# Reshaping a nanobody against a DUF5678 domain

An acidic, partly oily surface poses two chemical problems at once. Its carboxylates need polar partners if they are to give up their water, while its hydrocarbon patches need a closely fitting cover. The site considered here, on a bacterial DUF5678 domain-containing protein, presented such a mixture across helices, a strand and an adjoining loop. Nothing was tested at the bench: the structures and all changes in binding were a model's predictions.

Target sequence: MEALQLQKYDEWLAEHLDELVTKYPGKVVAIHEDEVVIVSDHESEVYRQIRERGLEPMPLVFRVPREEDLQSILRSDS

Starting nanobody: EVQLVESGGGLVQAGGSLRLSCAASGFTVSEAISYWYRQAPGKEREWVAAIATSGKTTYADSVKGRFTISRDNSKNTVYLQMNSLKPEDTAVYYCNVFERSDGNSYEIYWGQGTQVTVSS

The predicted pose of the binder on its target:
Amino acid sequence: MEALQLQKYDEWLAEHLDELVTKYPGKVVAIHEDEVVIVSDHESEVYRQIRERGLEPMPLVFRVPREEDLQSILRSDS
Amino acid sequence: EVQLVESGGGLVQAGGSLRLSCAASGFTVSEAISYWYRQAPGKEREWVAAIATSGKTTYADSVKGRFTISRDNSKNTVYLQMNSLKPEDTAVYYCNVFERSDGNSYEIYWGQGTQVTVSS
Repeated sequence: MEALQLQKYDEWLAEHLDELVTKYPGKVVAIHEDEVVIVSDHESEVYRQIRERGLEPMPLVFRVPREEDLQSILRSDS
Repeated sequence: EVQLVESGGGLVQAGGSLRLSCAASGFTVSEAISYWYRQAPGKEREWVAAIATSGKTTYADSVKGRFTISRDNSKNTVYLQMNSLKPEDTAVYYCNVFERSDGNSYEIYWGQGTQVTVSS
């Protein structure tokens, strides 16, 4: 993934993380061209749909945290 | 080891200003997405502001024009400048940082919070 594309995805996440946590807690999402285009409980299903639909450039695949389940993503020191 | 330490909270009268700091160690803030959020007693957590790795900023409507998020890469610190404070801004303010790691993974760090109290 090109550095510019990662920067755009980071900017999108900066604007939309709270919305994702509200709408899709604990789900795996694919973001493509500034939109959530795939939502699933399973990361493998997200990648399968990306391949099947031929999405380019490669979407950002992101597991949306829950407030109570943030520990399921790498955590800070206590 | 990673730490986020918030400071700068306190008691201030309505119309006043405060600057919150979130000092980071163990990672580089310029390579992370940083957020400020707040939680008042009896309320759900509310997002306040974000700064992306590029430096692009975004704000909740309730604070737009009054609050400014920024960072100082030489000090590895994220700031929230709060002007024209109102009693409804009273809350514990938390910094939250998403650092990109391998692939599609982020490491998530939380501060302990700093109390802001705005009296009328």

Residues were numbered sequentially along each chain, without an antibody numbering scheme. Initially, the binder's CDR1 and CDR2 loops lay against the target's helical stretch from Q7 to L17, while CDR3 reached across to target V61, F62 and P65. In each round, a script made replacements in the best design so far, called the incumbent.

## Round 1: T to R at position 58, Y to A at position 109

With these replacements in CDR2 and CDR3, the nanobody was less likely to bind, by the model. Binder T58 had rested against target E15, and binder Y109 against target R75. Arginine beside glutamate looked complementary, but the variant could not be placed reliably, so neither change could be singled out.

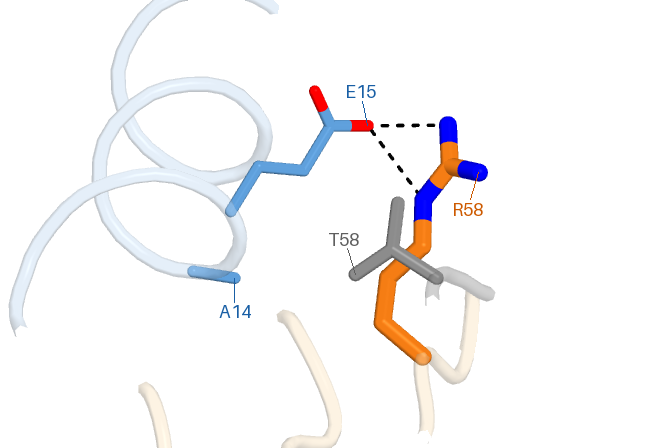
T to R at binder position 58 near target A14 and E15, with the old side chain gray, the new one orange and target residues blue. Dashes in these pictures mark polar contacts in a single prediction; the text follows the consensus of the predictions, so the two can differ.

## Round 2: I to L at position 33, S to R at position 54, Y to E at position 109

The predicted chance of binding fell. In CDR1, binder I33 had covered target D10, L13 and A14, while S54 in CDR2 had hydrogen-bonded to target E11. Altered branching, added bulk or the lost aromatic ring at 109 might each have mattered, but no dependable pose emerged.

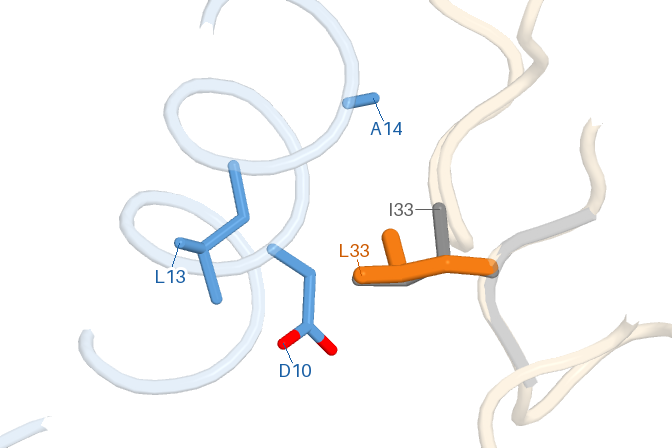
I to L at binder position 33, beside target D10, L13 and A14.

## Round 3: I to Y at position 33, N to H at position 104

This pair made binding much less likely, by the model. Rings replaced binder I33, against the target helix, and N104, in CDR3 against target V61. Crowding was plausible, although the uncertain geometry left it unconfirmed.

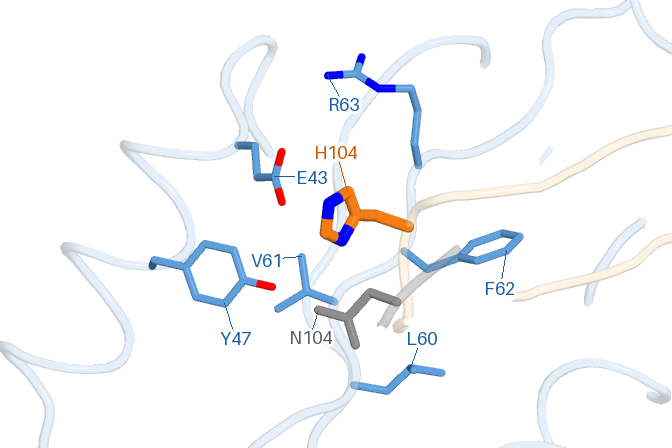
N to H at binder position 104, with target Y47 and the L60 to R63 strand.

## Round 4: Y to H at position 35, S to D at position 54, F to E at position 98

The model judged this variant far less likely to bind and found no convincing arrangement for it. Binder Y35 in CDR1 had hydrogen-bonded to the backbone of target L13 and touched A14 and L17; F98 in CDR3 had met target L17 and F62. Polar groups probably suited this oily patch poorly, and binder D54 risked repelling target E11.

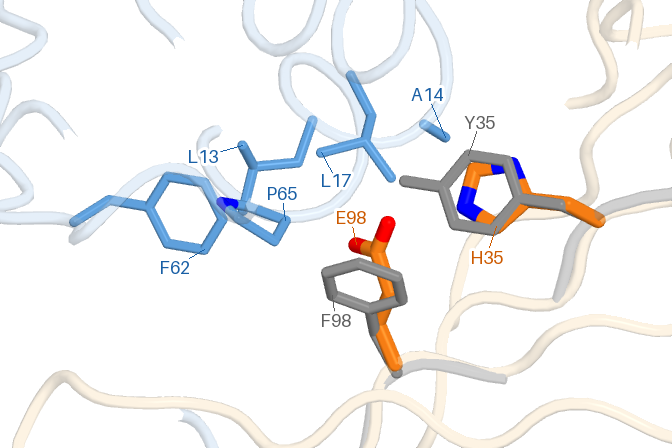
F to E at binder position 98 and Y to H at position 35, overlaid on the earlier design's pose near target L13, L17 and F62.

## Round 5: T to L at position 53, T to A at position 58

Binding became much less likely in the prediction. Both CDR2 replacements removed hydroxyls beside acids: binder T53 had hydrogen-bonded to target D10, and T58 had touched target E15. Without a trustworthy pose, the cause remained open.

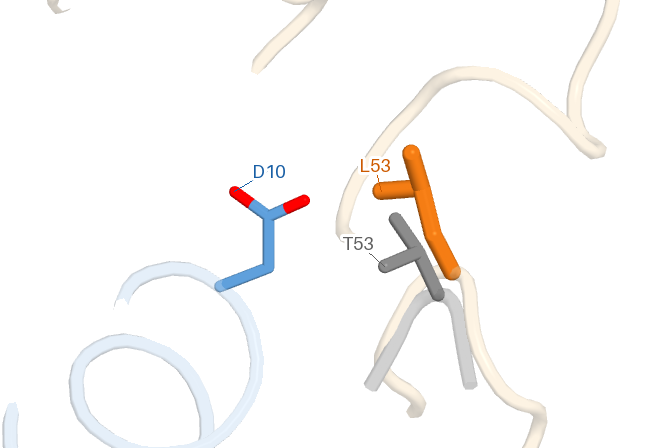
T to L at binder position 53, next to target D10.

## Round 6: T to S at position 58, R to W at position 100, I to L at position 108

The resulting nanobody was more likely to bind, by the model, and became the incumbent. In CDR3, binder R100 had touched target L6 and formed a salt bridge with D10. W100 instead hydrogen-bonded to target D10 and lay against L13, L60 and F62, suggesting that its broad indole ring suited the hydrophobic surface between helix and strand.

Binder S58 and L108 preserved the contacts with target E15 and P65, respectively. Binder Y106 left target D10 and L13 for P65 and a hydrogen bond to the R63 backbone, while binder N104 gained one to the target V61 backbone. The gain could not be apportioned, and all three replacements were carried forward.

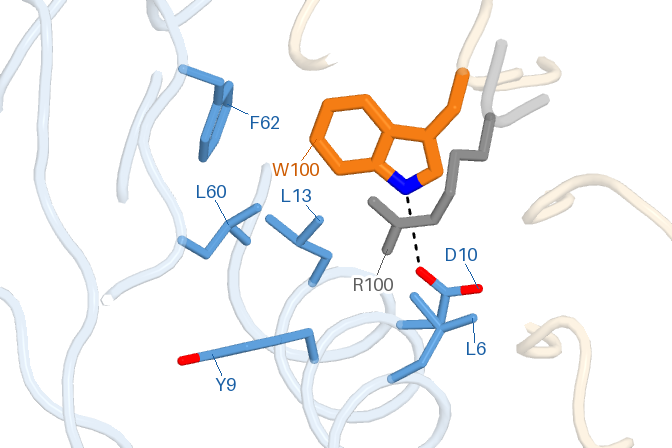
R to W at binder position 100, among target L6, D10, L13, L60 and F62.

## Round 7: V to L at position 29, T to I at position 53

The modelled likelihood of binding was essentially unchanged, so the incumbent stayed. Binder position 29, in CDR1, made no lasting target contact in either form. Binder I53 leaned on target D10 and hydrogen-bonded to it through its own backbone, suggesting that the threonine hydroxyl was dispensable.

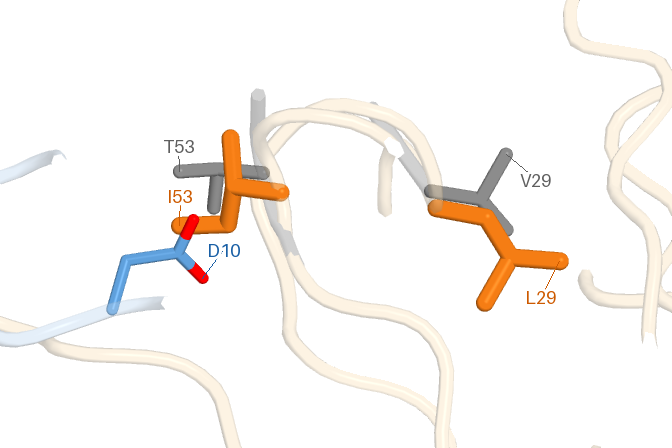
T to I at binder position 53 and V to L at position 29, shown with target D10.

## Round 8: Y to L at position 35, S to R at position 58, N to D at position 104

By the model, this combination was far less likely to bind. It removed the binder tyrosine that bonded to target L13, enlarged the residue beside target E15, and took away the amide next to target V61. The complex was too poorly defined to separate these effects.

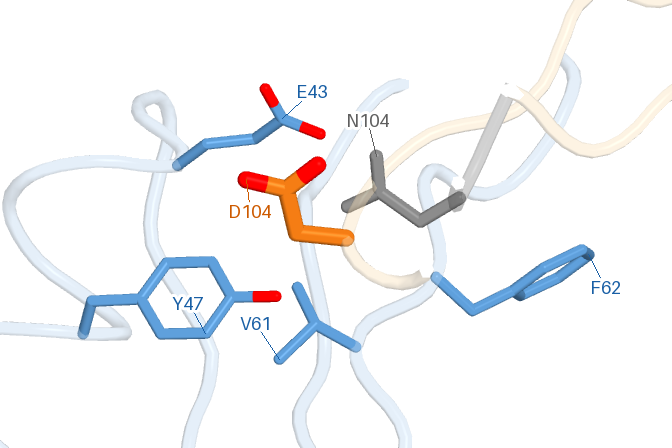
N to D at binder position 104, near target E43, Y47, V61 and F62.

## Round 9: I to L at position 33, T to V at position 53, L to V at position 108

These conservative replacements left the nanobody much less likely to bind, by the model. Binder L33 kept target L13 and A14 but lost D10, and the shorter V108 no longer reached target P65. Binder V53 held target D10 through a backbone hydrogen bond, and A52 and S54 also engaged that acid. However, binder W100 lost target D10 and L60, and N104 lost its packing against target V61. Small changes in shape had apparently loosened CDR3.

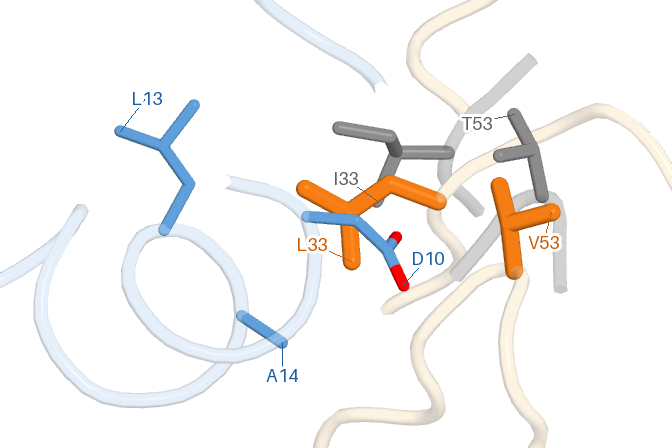
I to L at binder position 33 and T to V at position 53, with target D10, L13 and A14.

## Round 10: A to L at position 52, S to L at position 54

The predicted chance of binding dropped steeply. Binder A52 and S54 had both sat against target E11, with the serine donating a hydrogen bond. Leucines there could have crowded the carboxylate while offering it no partner, though no reliable structure showed this.

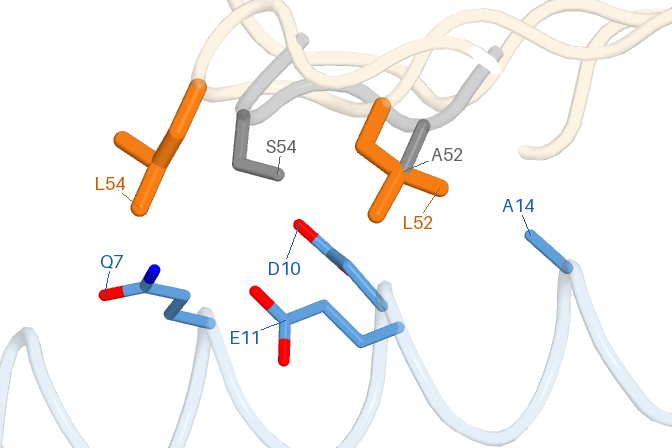
A to L at binder position 52 and S to L at position 54, facing target Q7, D10, E11 and A14.

## Round 11: S to D at position 54, F to M at position 98, Y to F at position 106

The model rated binding far less likely and settled on no clear pose. Binder D54 again brought an acid toward target E11, and M98 removed the ring beside target L17. Binder F106 lacked the hydroxyl that had probably bonded to the target R63 backbone. Any of these could have contributed.

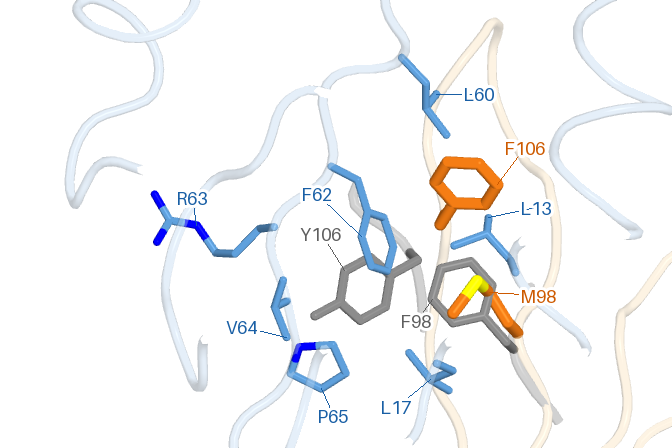
Y to F at binder position 106 and F to M at position 98, with target L17, F62, R63 and P65.

## Round 12: Y to K at position 35, W to Q at position 100, N to S at position 104

This variant was much less likely to bind, by the model. Flexible polar chains replaced the binder rings that had covered target L13, L17, L60 and F62, and a shorter residue replaced the one at target V61. Lost hydrophobic cover was a reasonable inference, but the new contacts could not be established.

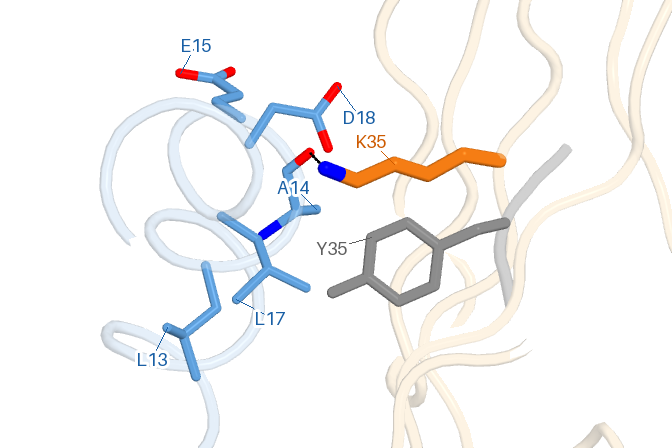
Y to K at binder position 35, beside target L13, A14, L17 and D18.

## Round 13: T to R at position 53, E to K at position 99

Binding became more likely in the prediction, and this design took over as incumbent. Where binder T53 had offered target D10 a hydrogen bond, R53 supplied a salt bridge, packing and a backbone hydrogen bond. Binder W100 meanwhile lost its own bond to that acid. Position 99, in CDR3, had no persistent target contact before or after, but its charge reversal may have helped near an acidic surface. Both replacements were kept, their contributions unresolved.

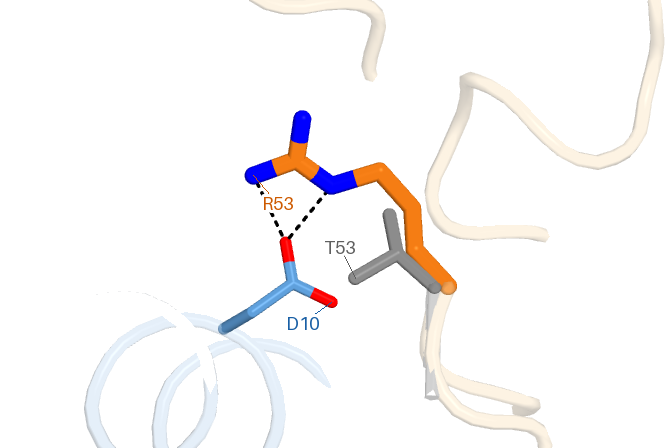
T to R at binder position 53, alongside target D10.

## Round 14: Y to L at position 35, L to F at position 108

The modelled chance of binding declined. Binder L35 lost the hydrogen bond to target L13 and only grazed A14 and L17. Binder L108 had met target P65 and D69, whereas F108 met L17, P65 and L70. Elsewhere, binder W100 lost target F62, and N104 its bond to the target V61 backbone. The added contacts apparently did not repay these losses.

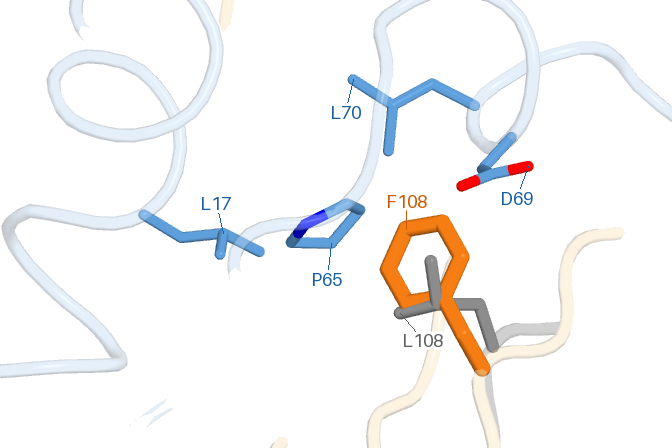
L to F at binder position 108, among target L17, P65, D69 and L70.

## Round 15: N to D at position 104, L to F at position 108

This pairing was less likely to bind than the incumbent, by the model. Binder F108 again reached target L17, P65 and L70, and framework R45 gained target Q71. Binder D104, however, let go of target V61, perhaps because aspartate's side chain could not donate a hydrogen bond. The two replacements' effects could not be separated.

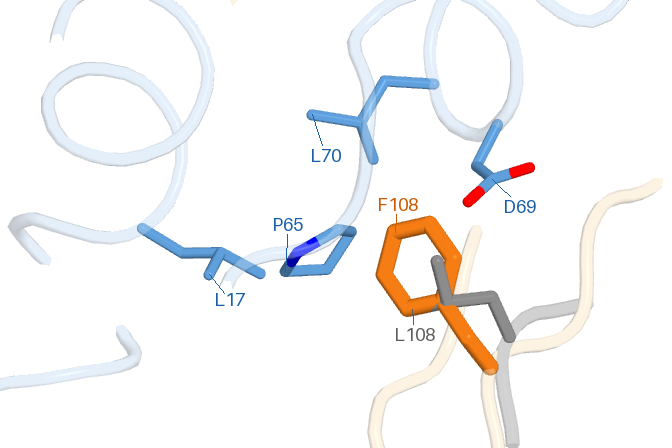
L to F at binder position 108, with target L17, P65, D69 and L70.

## Round 16: F to W at position 98, L to Y at position 108

The nanobody became far less likely to bind in the prediction. Binder W98 retained target L17 and F62 but traded L13 for P65, while Y108 kept target P65 and lost D69. Binder W100 and Y106 lost target F62 and P65, respectively, and N104 its bond to target V61. The larger rings seemed to have displaced their CDR3 neighbours.

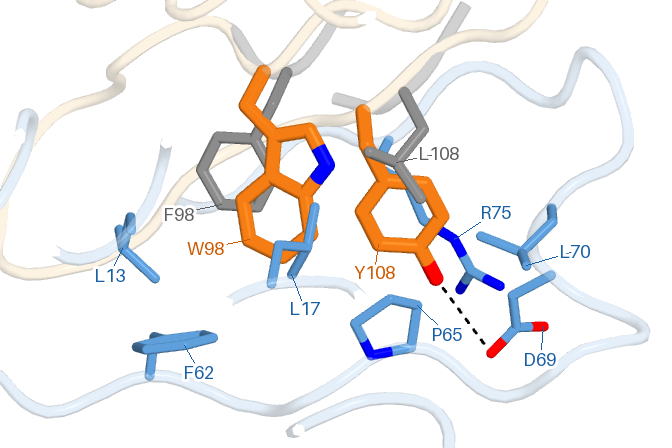
F to W at binder position 98 and L to Y at position 108, near target L13, L17, F62, P65 and D69.

## Round 17: Y to F at position 35, A to S at position 50, K to M at position 56

The model found binding about as likely as before, and the incumbent stood. Binder F35 still covered target A14 and L17 but could not hydrogen-bond to L13. In CDR2, S50 added a bond to the target A14 backbone, possibly compensating, and M56 rested on target E11 as lysine had. Binder Y106 also gained packing against target R63.

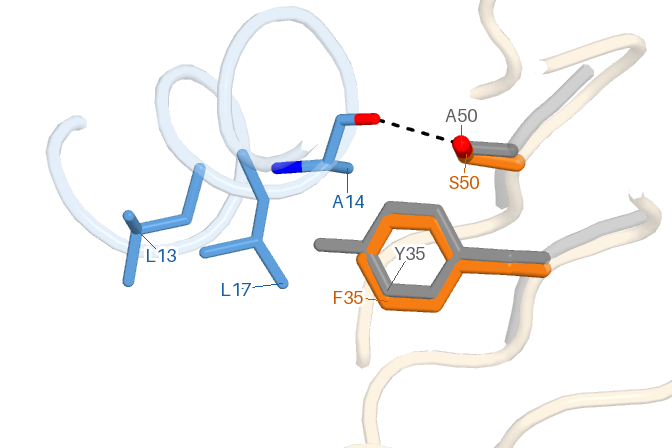
Y to F at binder position 35 and A to S at position 50, against target L13, A14 and L17.

## What the predictions favored

The best design came from round 13, carrying R53, S58, K99, W100 and L108. By the model, it was far more likely to bind than the starting nanobody, although confidence in its interface was only moderate.

Final nanobody: EVQLVESGGGLVQAGGSLRLSCAASGFTVSEAISYWYRQAPGKEREWVAAIARSGKTSYADSVKGRFTISRDNSKNTVYLQMNSLKPEDTAVYYCNVFKWSDGNSYELYWGQGTQVTVSS

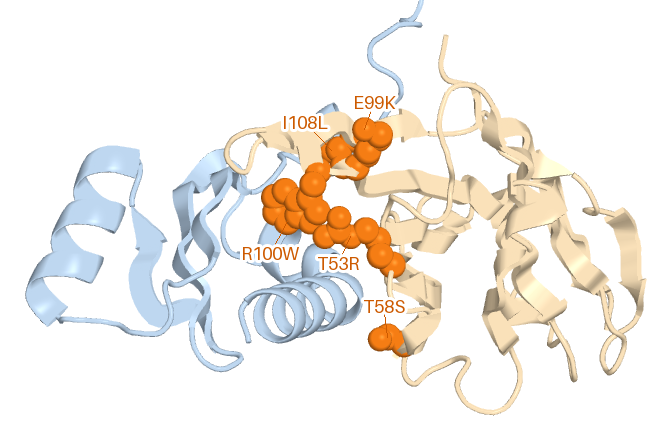
The whole final complex, with the target pale blue, the binder pale orange and side chains differing from the start as orange spheres.

Because replacements always came in groups, the preferences were inferences. The predictions favored aromatic cover for target L13, L17, L60 and F62, supplied by binder Y35, F98 and W100, with phenylalanine tolerated at 35 in one combination. Binder I33 fitted the helix, N104 and Y106 hydrogen-bonded to the target strand's backbone, and a medium-sized aliphatic residue at 108 met target P65.

Along the acidic helix, they favored binder R53 at target D10, small A52 and hydrogen-bonding S54 at target E11, and a small residue at 58 beside target E15. In the framework, binder R45 paired with target D18 and E67, Y37 and W47 met target D18, and W110 met target L70, though none was varied. The combinations to avoid, by the model, put acids at binder positions 54, 98 or 104, bulk at 52, 54 or 58, larger rings at 98 or 108, or stripped the six-membered ring from 35.